Editing a Minibinder Against a tRNA Ligase Phosphodiesterase Domain

The target was a tRNA ligase phosphodiesterase domain-containing protein.

Target sequence: MQPSTSKGILWGVIQSPLTIPKRYPYGTPHHITLQFGVEREDWKHLEGVEFQASTLYEAWNSKIQAMTVRIPPSIPCQIKTPHISISWRDGVKPYESNLMLASEFDSQIIVSAYKFKIEFLEWIA

Starting binder sequence: GLSEEDREFAREIVESARSVYDDGGFSSEEDQDLVLDALEAVGDYLMSNGRDVLSDQVNFDIIMEALFNLFFNSDNFEEFRERFDRFLAQYN

A model of the two together, with the target as the first chain:
């Protein structure tokens, strides 16, 4: 087998239930993206690391709900607005949180924190 | 993987989203629909034409998340295009 040079996604997978009430019928909060299009060997030292992310604000529009978070400085993140998608309407997808956060949304400050575990998703087989 | 022709076609699909950056934002419903439509079209294309090299864990939703991250974490279309070209190169 060749040494891995795979590219992929580094993300934090939530380790406990997110306690914020859902606004929409669909959604299972799963992860916060940290890095994408990155080489696994460059990030292997972070796999399995657990961290806490404090909440900044809940954000929602007519279609989707997300929670924005502060990533600890020790965890490198290339995402301008780190977030976890919470819930959405039928026919909406969790990646639409990026569009919402770049446009117009309602928000509410929430003071909490949640635990995440870093995992790597390989893009190429 | 993707041939050079496939990569060129994918680049042409995303070109339709250039005007969203030129409009200065994503507040209009028309611009939001245009971004969603363009990125879904290229996502469908990449899933259909690059599937042979993708890890079993990569599905359409994960491709779309990557495309949205590329788009919304870029400051202008030129930056997005450069990142998108590097993204396509991993299909070689």
């Amino acid at each position: 087998m060749q040494p891995s040079t795979s590219k992929g996604i580094l993300w934090g997978v939530i380790q406990s239930p997110l306690t914020i009430p859902k606004r929409y019928p669909y959604g299972t909060p799963h992860h916060i993206t940290l890095q994408f299009g990155v080489e696994r060997e460059d990030w292997k030292h972070l796999e399995g690391v657990e961290f806490q992310a404090s909440t900044l604000y809940e954000a929602w529009n007519s279609k989707i709900q997300a929670m924005t978070v502060r990533i600890p400085p020790s965890i490198p993140c290339q995402i301008k607005t780190p977030h976890i998608s919470i819930s959405w309407r039928d026919g909406v997808k969790p990646y639409e949180s990026n569009l919402m956060l770049a446009s117009e949304f309602d928000s509410q400050i929430i003071v909490s924190a949640y635990k995440f575990k870093i995992e790597f998703l390989e893009w190429i087989a | 993987g993707l041939s050079e022709e496939d990569r060129e076609f994918a680049r042409e699909i995303v070109e339709s989203a250039r005007s969203v950056y030129d409009d200065g934002g994503f507040s209009s419903e028309e611009d939001q629909d245009l971004v969603l439509d363009a990125l879904e079209a290229v996502g469908d294309y990449l899933m259909s034409n690059g599937r042979d090299v993708l890890s079993d864990q990569v599905n359409f939703d994960i491709i779309m998340e990557a495309l949205f991250n590329l788009f919304f974490n870029s400051d202008n279309f030129e930056e997005f295009r450069e990142r998108f070209d590097r993204f396509l190169a991993q299909y070689n």

Every structure and binding outcome here was predicted by computation, and none was measured.

The first variant changed binder Leu54 to Phe, Ser55 to Ile and Phe68 to Tyr, and predicted affinity fell far below that of the starting parent sequence. Phe54 only grazed target Trp123, where leucine had rested, and Ile55, lacking a hydroxyl, lost serine's hydrogen bond to the backbone of target Glu122. Tyr68 added contact with target Glu96, but binder Val53 lost its backbone bond to target Ala125. A looser hold on the target's C-terminal stretch may explain the drop, though no edit was isolated.

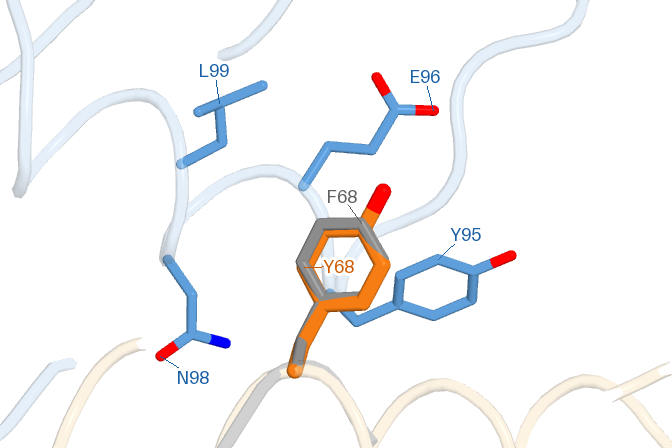
Binder Phe68 to Tyr, with the old side chain gray, the new one orange, and target Tyr95, Glu96, Asn98 and Leu99 blue. Here and below, any dashes link polar atoms that lie close in one sampled model; some don't hold up in repeat predictions, and the text doesn't count them.

The variant Leu36 to Arg, modelled against the target, showed a gain in affinity. In the binder's second helix, leucine had only brushed target Tyr95 and Glu96. The longer, positive arginine formed a salt bridge with Glu96, which apparently outweighed the like charge of nearby target Lys63. This variant became the parent sequence.

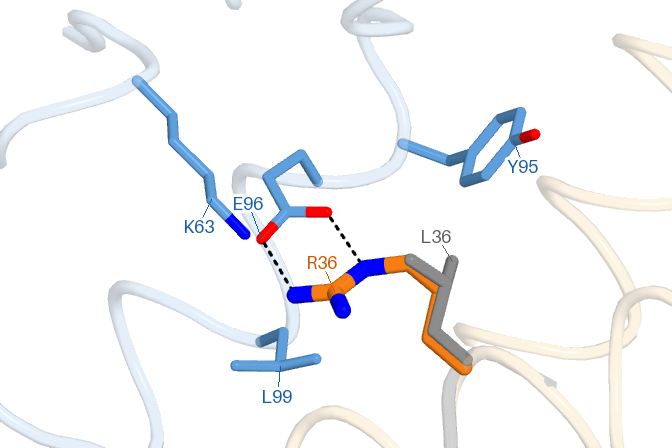
Binder Leu36 to Arg, with target Lys63, Tyr95, Glu96 and Leu99.

For Ser27 to Leu with Phe68 to Ser, the prediction in a word was better. Binder loop residue 27, formerly at the edge of contact, settled against target Ala102 and Ser103 and made a backbone hydrogen bond with Ala102. In the binder's third helix, Ser68 gave up target Leu99 but still met Tyr95 and Asn98, gaining a hydrogen bond to the latter's amide. Either the added loop contact or the polar pairing could have helped, and both edits were carried forward.

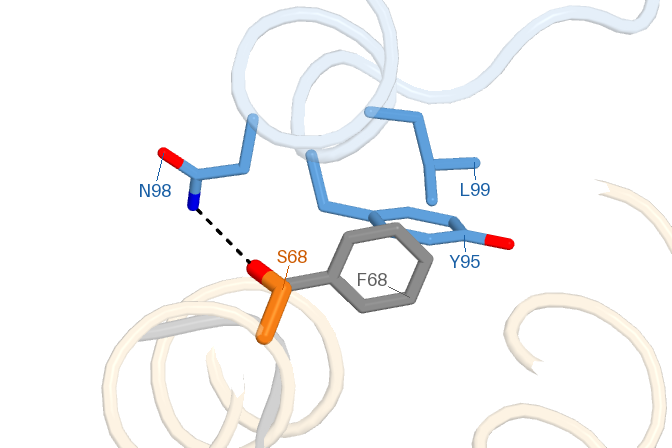
Binder Phe68 to Ser, with target Tyr95, Asn98 and Leu99.

Once Glu40 to Ile, Asp61 to Lys and Ile62 to Arg were made, the predicted interaction was severely undermined. The binder could no longer be placed reliably, so only the old contacts offered clues. Binder Glu40 had hydrogen-bonded to target Tyr95, Asp61 had met target Pro94, and Ile62 had lain against target Leu121 and Trp123. Losing that bond and putting a charge on a hydrophobic patch were both plausible causes. The edits were discarded.

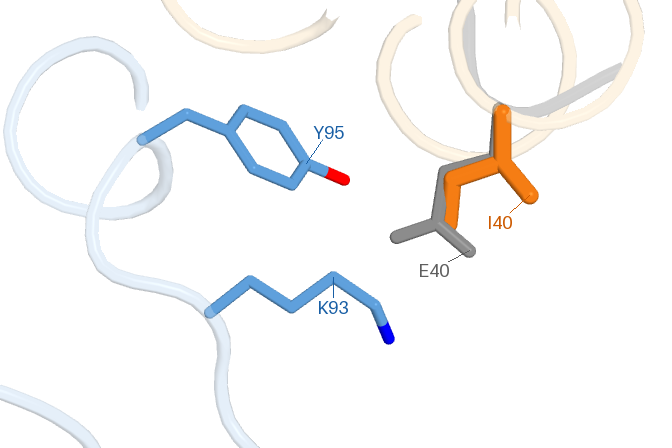
Binder Glu40 to Ile, laid onto the parent sequence's pose, with target Lys93 and Tyr95.

With Arg86 to Asp, predicted affinity stayed about level with the parent sequence. Arginine, in the binder's fourth helix, had no steady partner, and aspartate only skimmed target Lys7. The charge reversal probably lay too far toward the rim to matter. Such ties left the parent sequence unchanged.

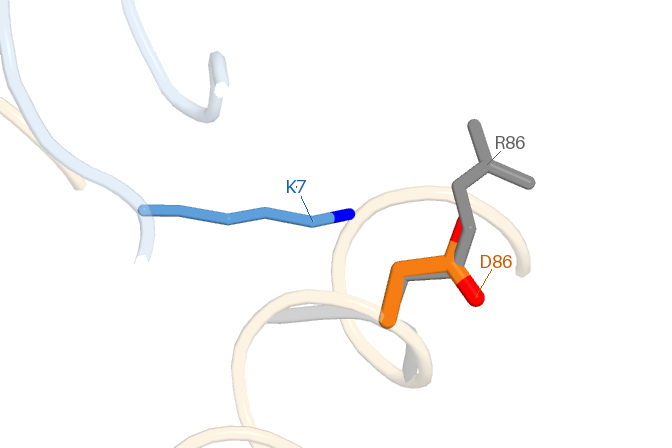
Binder Arg86 to Asp, with target Lys7.

The variant combining Phe26 to Val, Leu54 to Ile and Phe87 to Met showed essentially no change in computed affinity. Val26 still reached target Ser103 and Glu104, while Ile54 and Met87 largely withdrew from target Trp123. Some thinning of the contacts around that tryptophan thus seemed tolerable, perhaps offset by binder Val58 newly meeting target Leu121.

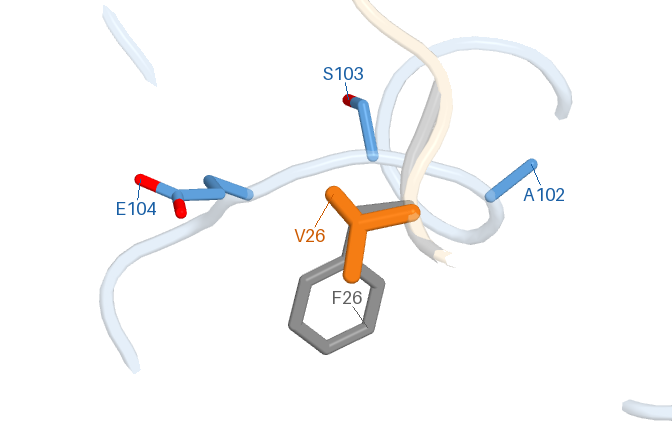
Binder Phe26 to Val, with target Ala102, Ser103 and Glu104.

Arg36 to Glu with Glu40 to Lys was, in a word, predicted to be worse. Binder Glu36 now faced target Glu96 with a like charge in place of a salt bridge, and binder Lys40 lost the hydrogen bond to target Tyr95. This fitted the earlier gain from arginine, although the two edits' effects could not be separated. Neither was kept.

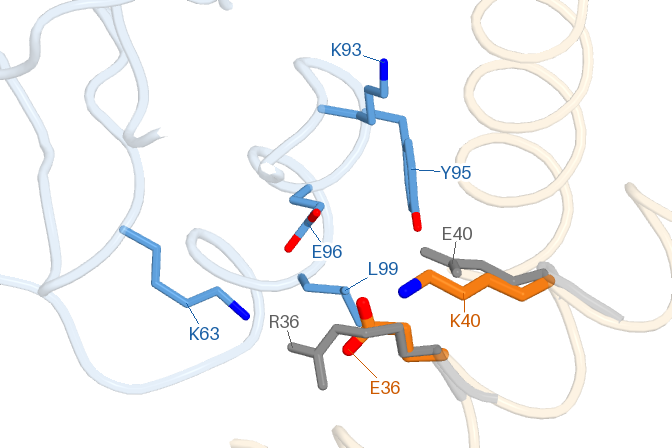
Binder Arg36 to Glu and Glu40 to Lys, with target Lys63, Lys93, Tyr95, Glu96 and Leu99.

After Phe26 to Leu, the modelled interaction was preserved much as in the parent sequence. The smaller side chain kept contact with target Ser103 and let go of Glu104. As the valine had suggested, this binder loop position did not seem to need an aromatic ring.

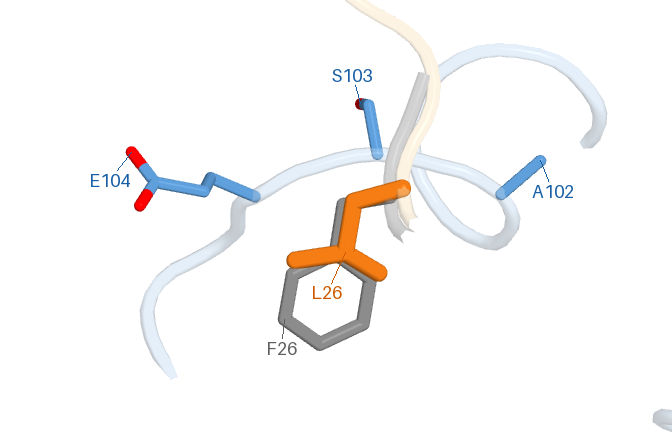
Binder Phe26 to Leu, with target Ala102, Ser103 and Glu104.

Ala66 to Leu retained roughly the predicted affinity of the parent sequence. From the binder's third helix, alanine had touched target Trp123, and leucine reached target Ile9 as well. Binder Gln90 meanwhile lost contact with Trp123, so the extra bulk may simply have traded one contact for another.

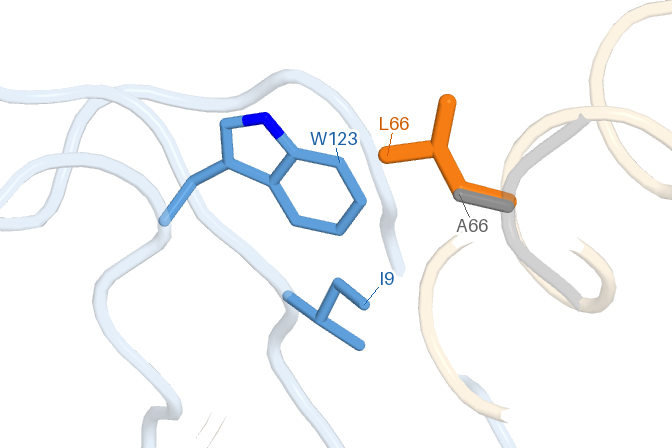
Binder Ala66 to Leu, with target Ile9 and Trp123.

The variant with Gln57 to Ala and Leu70 to Tyr, modelled against the target, gave no real change in affinity. The short Ala57 hardly reached target Leu121, while Tyr70 leaned on target Phe36 as leucine had. Bringing the two aromatic rings together offered no evident advantage in this combination.

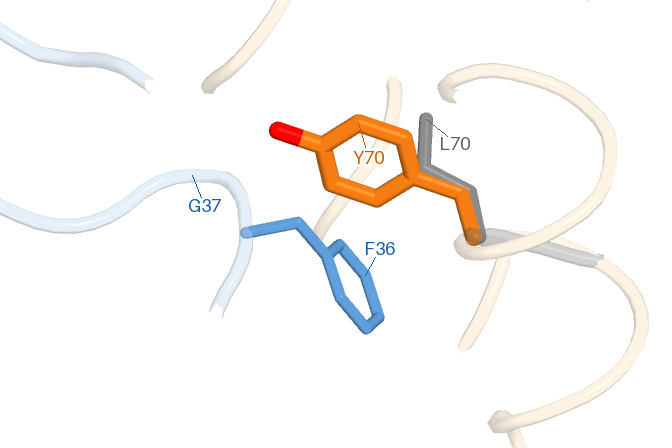
Binder Leu70 to Tyr, with target Phe36 and Gly37.

The short verdict on Glu40 to Ile with Ser74 to Asn was far worse predicted binding. Ile40, in the binder's second helix, could not hydrogen-bond to target Tyr95 and scarcely met it, while Asn74 remained marginal near target Phe36 and Lys80. Binder Leu27 and Val35 also lost contacts with the target between Leu99 and Ser103. Every variant lacking Glu40 had now fared badly, making it the likelier cause, though it was never changed alone. The parent sequence stood.

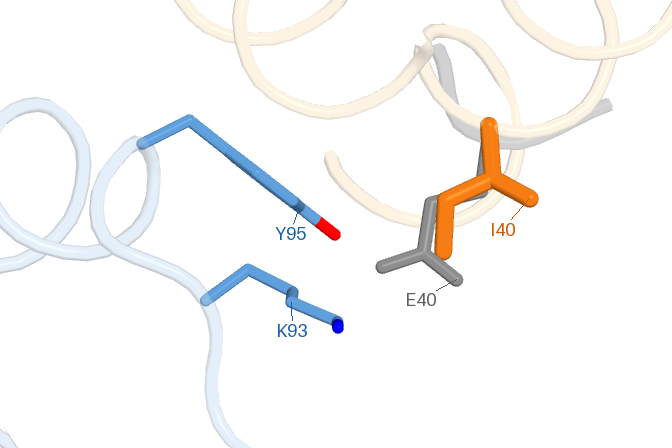
Binder Glu40 to Ile, with target Lys93 and Tyr95.

Once Phe60 to Tyr, Glu65 to Asp and Phe72 to Leu were made, the predicted interaction remained about as strong as before. All three lay in the binder's third helix. Tyr60 stayed against target Lys93, and Leu72 kept target Asn98 and Leu99 but lost Ala102. The shorter Asp65 held its hydrogen bond to target Thr33 and exchanged His31 for Asn98, suggesting that either acid could find partners here.

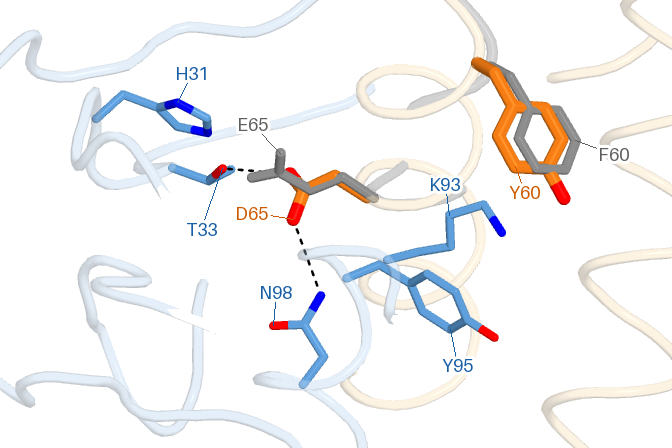
Binder Glu65 to Asp and Phe60 to Tyr, with target His31, Thr33, Lys93, Tyr95 and Asn98.

Val53 to Leu left expected affinity about where it was. This binder residue lost contact with target Ile124 but kept its backbone hydrogen bond with Ala125, a bond that uses no side-chain atoms. Binder Ser55 gained hydrogen bonds to the neighboring target backbone, without net benefit.

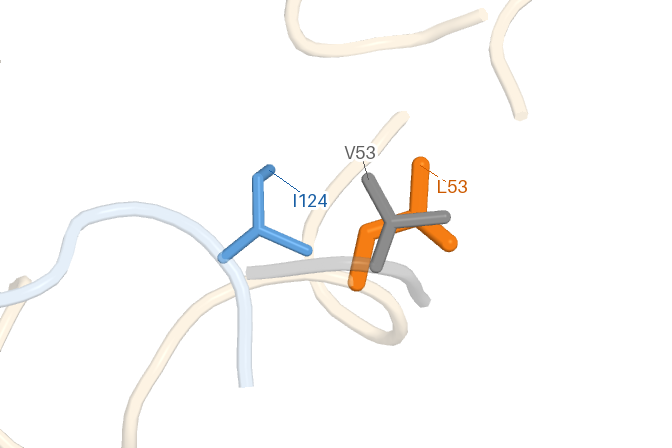
Binder Val53 to Leu, with target Ile124.

The variant carrying Met64 to Leu, Leu70 to Met and Phe72 to Val showed a computed gain in affinity. Along the binder's third helix, Leu64 kept target Tyr95 and added Lys93, Met70 stayed on target Phe36, and Val72 retained only target Asn98. Binder Leu27 now reached target Leu99, perhaps using room left by the phenylalanine, and binder Gln32 hydrogen-bonded to target Ser103. Both shifts had also appeared in the neutral variant containing Leu72, so the contacts did not fully explain the gain. All three edits entered the parent sequence.

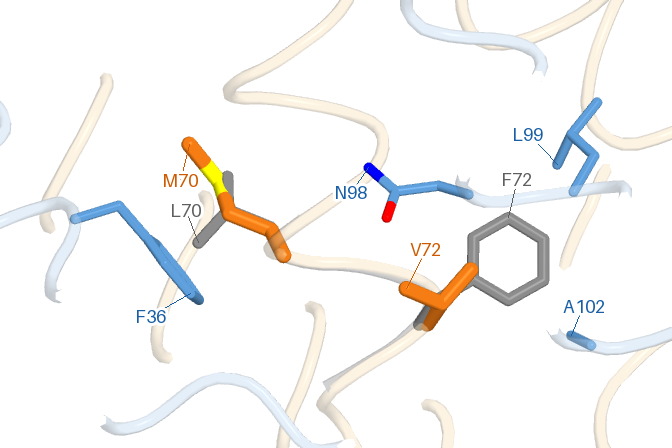
Binder Phe72 to Val and Leu70 to Met, with target Phe36, Asn98, Leu99 and Ala102.

Put briefly, Glu65 to Arg was predicted to be far worse. The binder's glutamate had hydrogen-bonded to target His31 and Thr33, and with arginine no dependable arrangement of the complex emerged. Since aspartate had been tolerated, this site probably suited a hydrogen-bond acceptor and could not accommodate a long, positive donor. The edit was dropped.

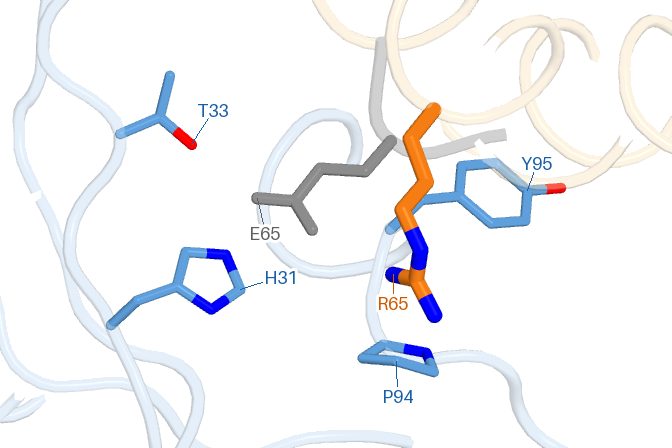
Binder Glu65 to Arg, laid onto the parent sequence's pose, with target His31, Thr33, Pro94 and Tyr95.

With Gln57 to Glu in place, the modelled interaction was essentially preserved. The similarly shaped glutamate still lay against target Leu121, and its charge seemed unimportant. Binder Ser55 again picked up hydrogen bonds to the target backbone, a reminder that extra bonds need not improve a prediction.

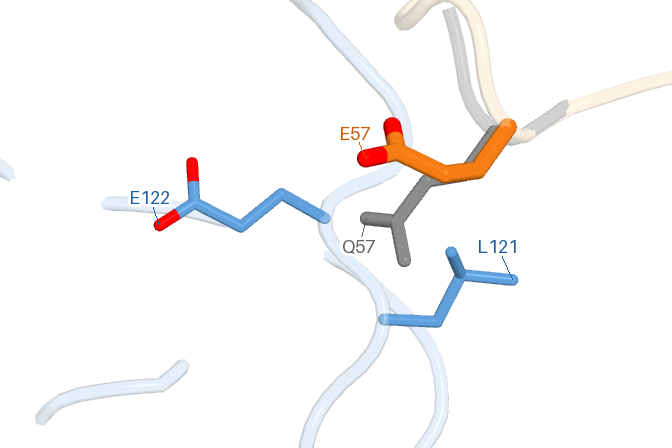
Binder Gln57 to Glu, with target Leu121 and Glu122.

Val58 to Asp diminished predicted affinity relative to the parent sequence. Valine had nestled against target Trp123, whereas aspartate found no lasting partner, and binder Val53, Leu54 and Ser55 each lost a contact too. A carboxylate that prefers water to an aromatic surface probably unsettled the loop. Valine was retained.

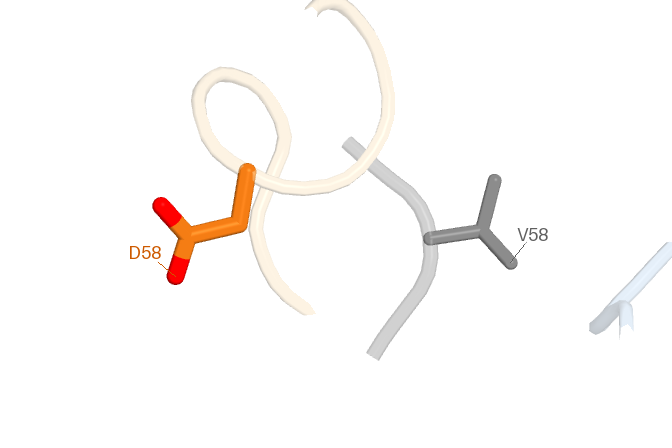
Binder Val58 to Asp, with the old binder laid onto the new pose and no target residue near enough to draw.

The best design overall carried Ser27 to Leu, Leu36 to Arg, Met64 to Leu, Phe68 to Ser, Leu70 to Met and Phe72 to Val, and was predicted to bind far better than the start, with a confidently modelled interface.

Final binder sequence: GLSEEDREFAREIVESARSVYDDGGFLSEEDQDLVRDALEAVGDYLMSNGRDVLSDQVNFDIILEALSNMFVNSDNFEEFRERFDRFLAQYN

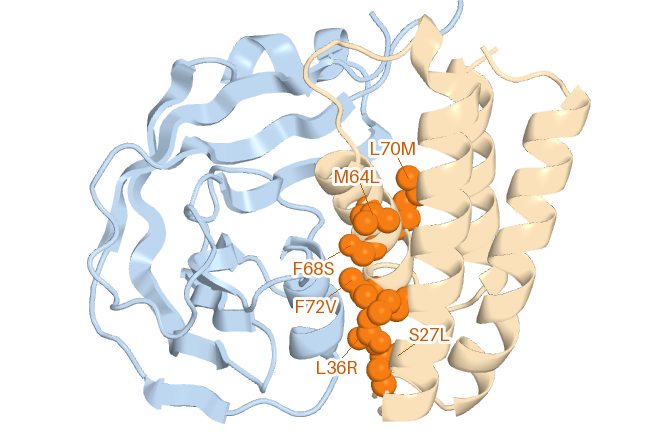
The final complex, with the target pale blue, the binder pale orange, and side chains that differ from the start as orange spheres.

The predictions favored a binder that met the target's polar groups with matching ones: a positive residue at 36 facing target Glu96, an acid at 65 beside target His31 and Thr33, and probably glutamate at 40 for target Tyr95. They also favored hydrophobic cover for target Trp123, most clearly from binder Val58, alongside Leu54, Ile62, Ile63 and Ala66, with binder Val53 and Ser55 hydrogen-bonding to the adjacent target backbone.

Leucine at binder positions 27 and 64, small side chains at 68 and 72 near target Asn98, and methionine at 70 on target Phe36 were favored too, though only as parts of combined edits. Binder positions 26, 57 and 86 tolerated the changes tried. The predictions argued against arginine at 65 and aspartate at 58 and, on evidence from combined edits, against an acid at 36, replacing Glu40, charging position 62, or losing the hydroxyl of Ser55.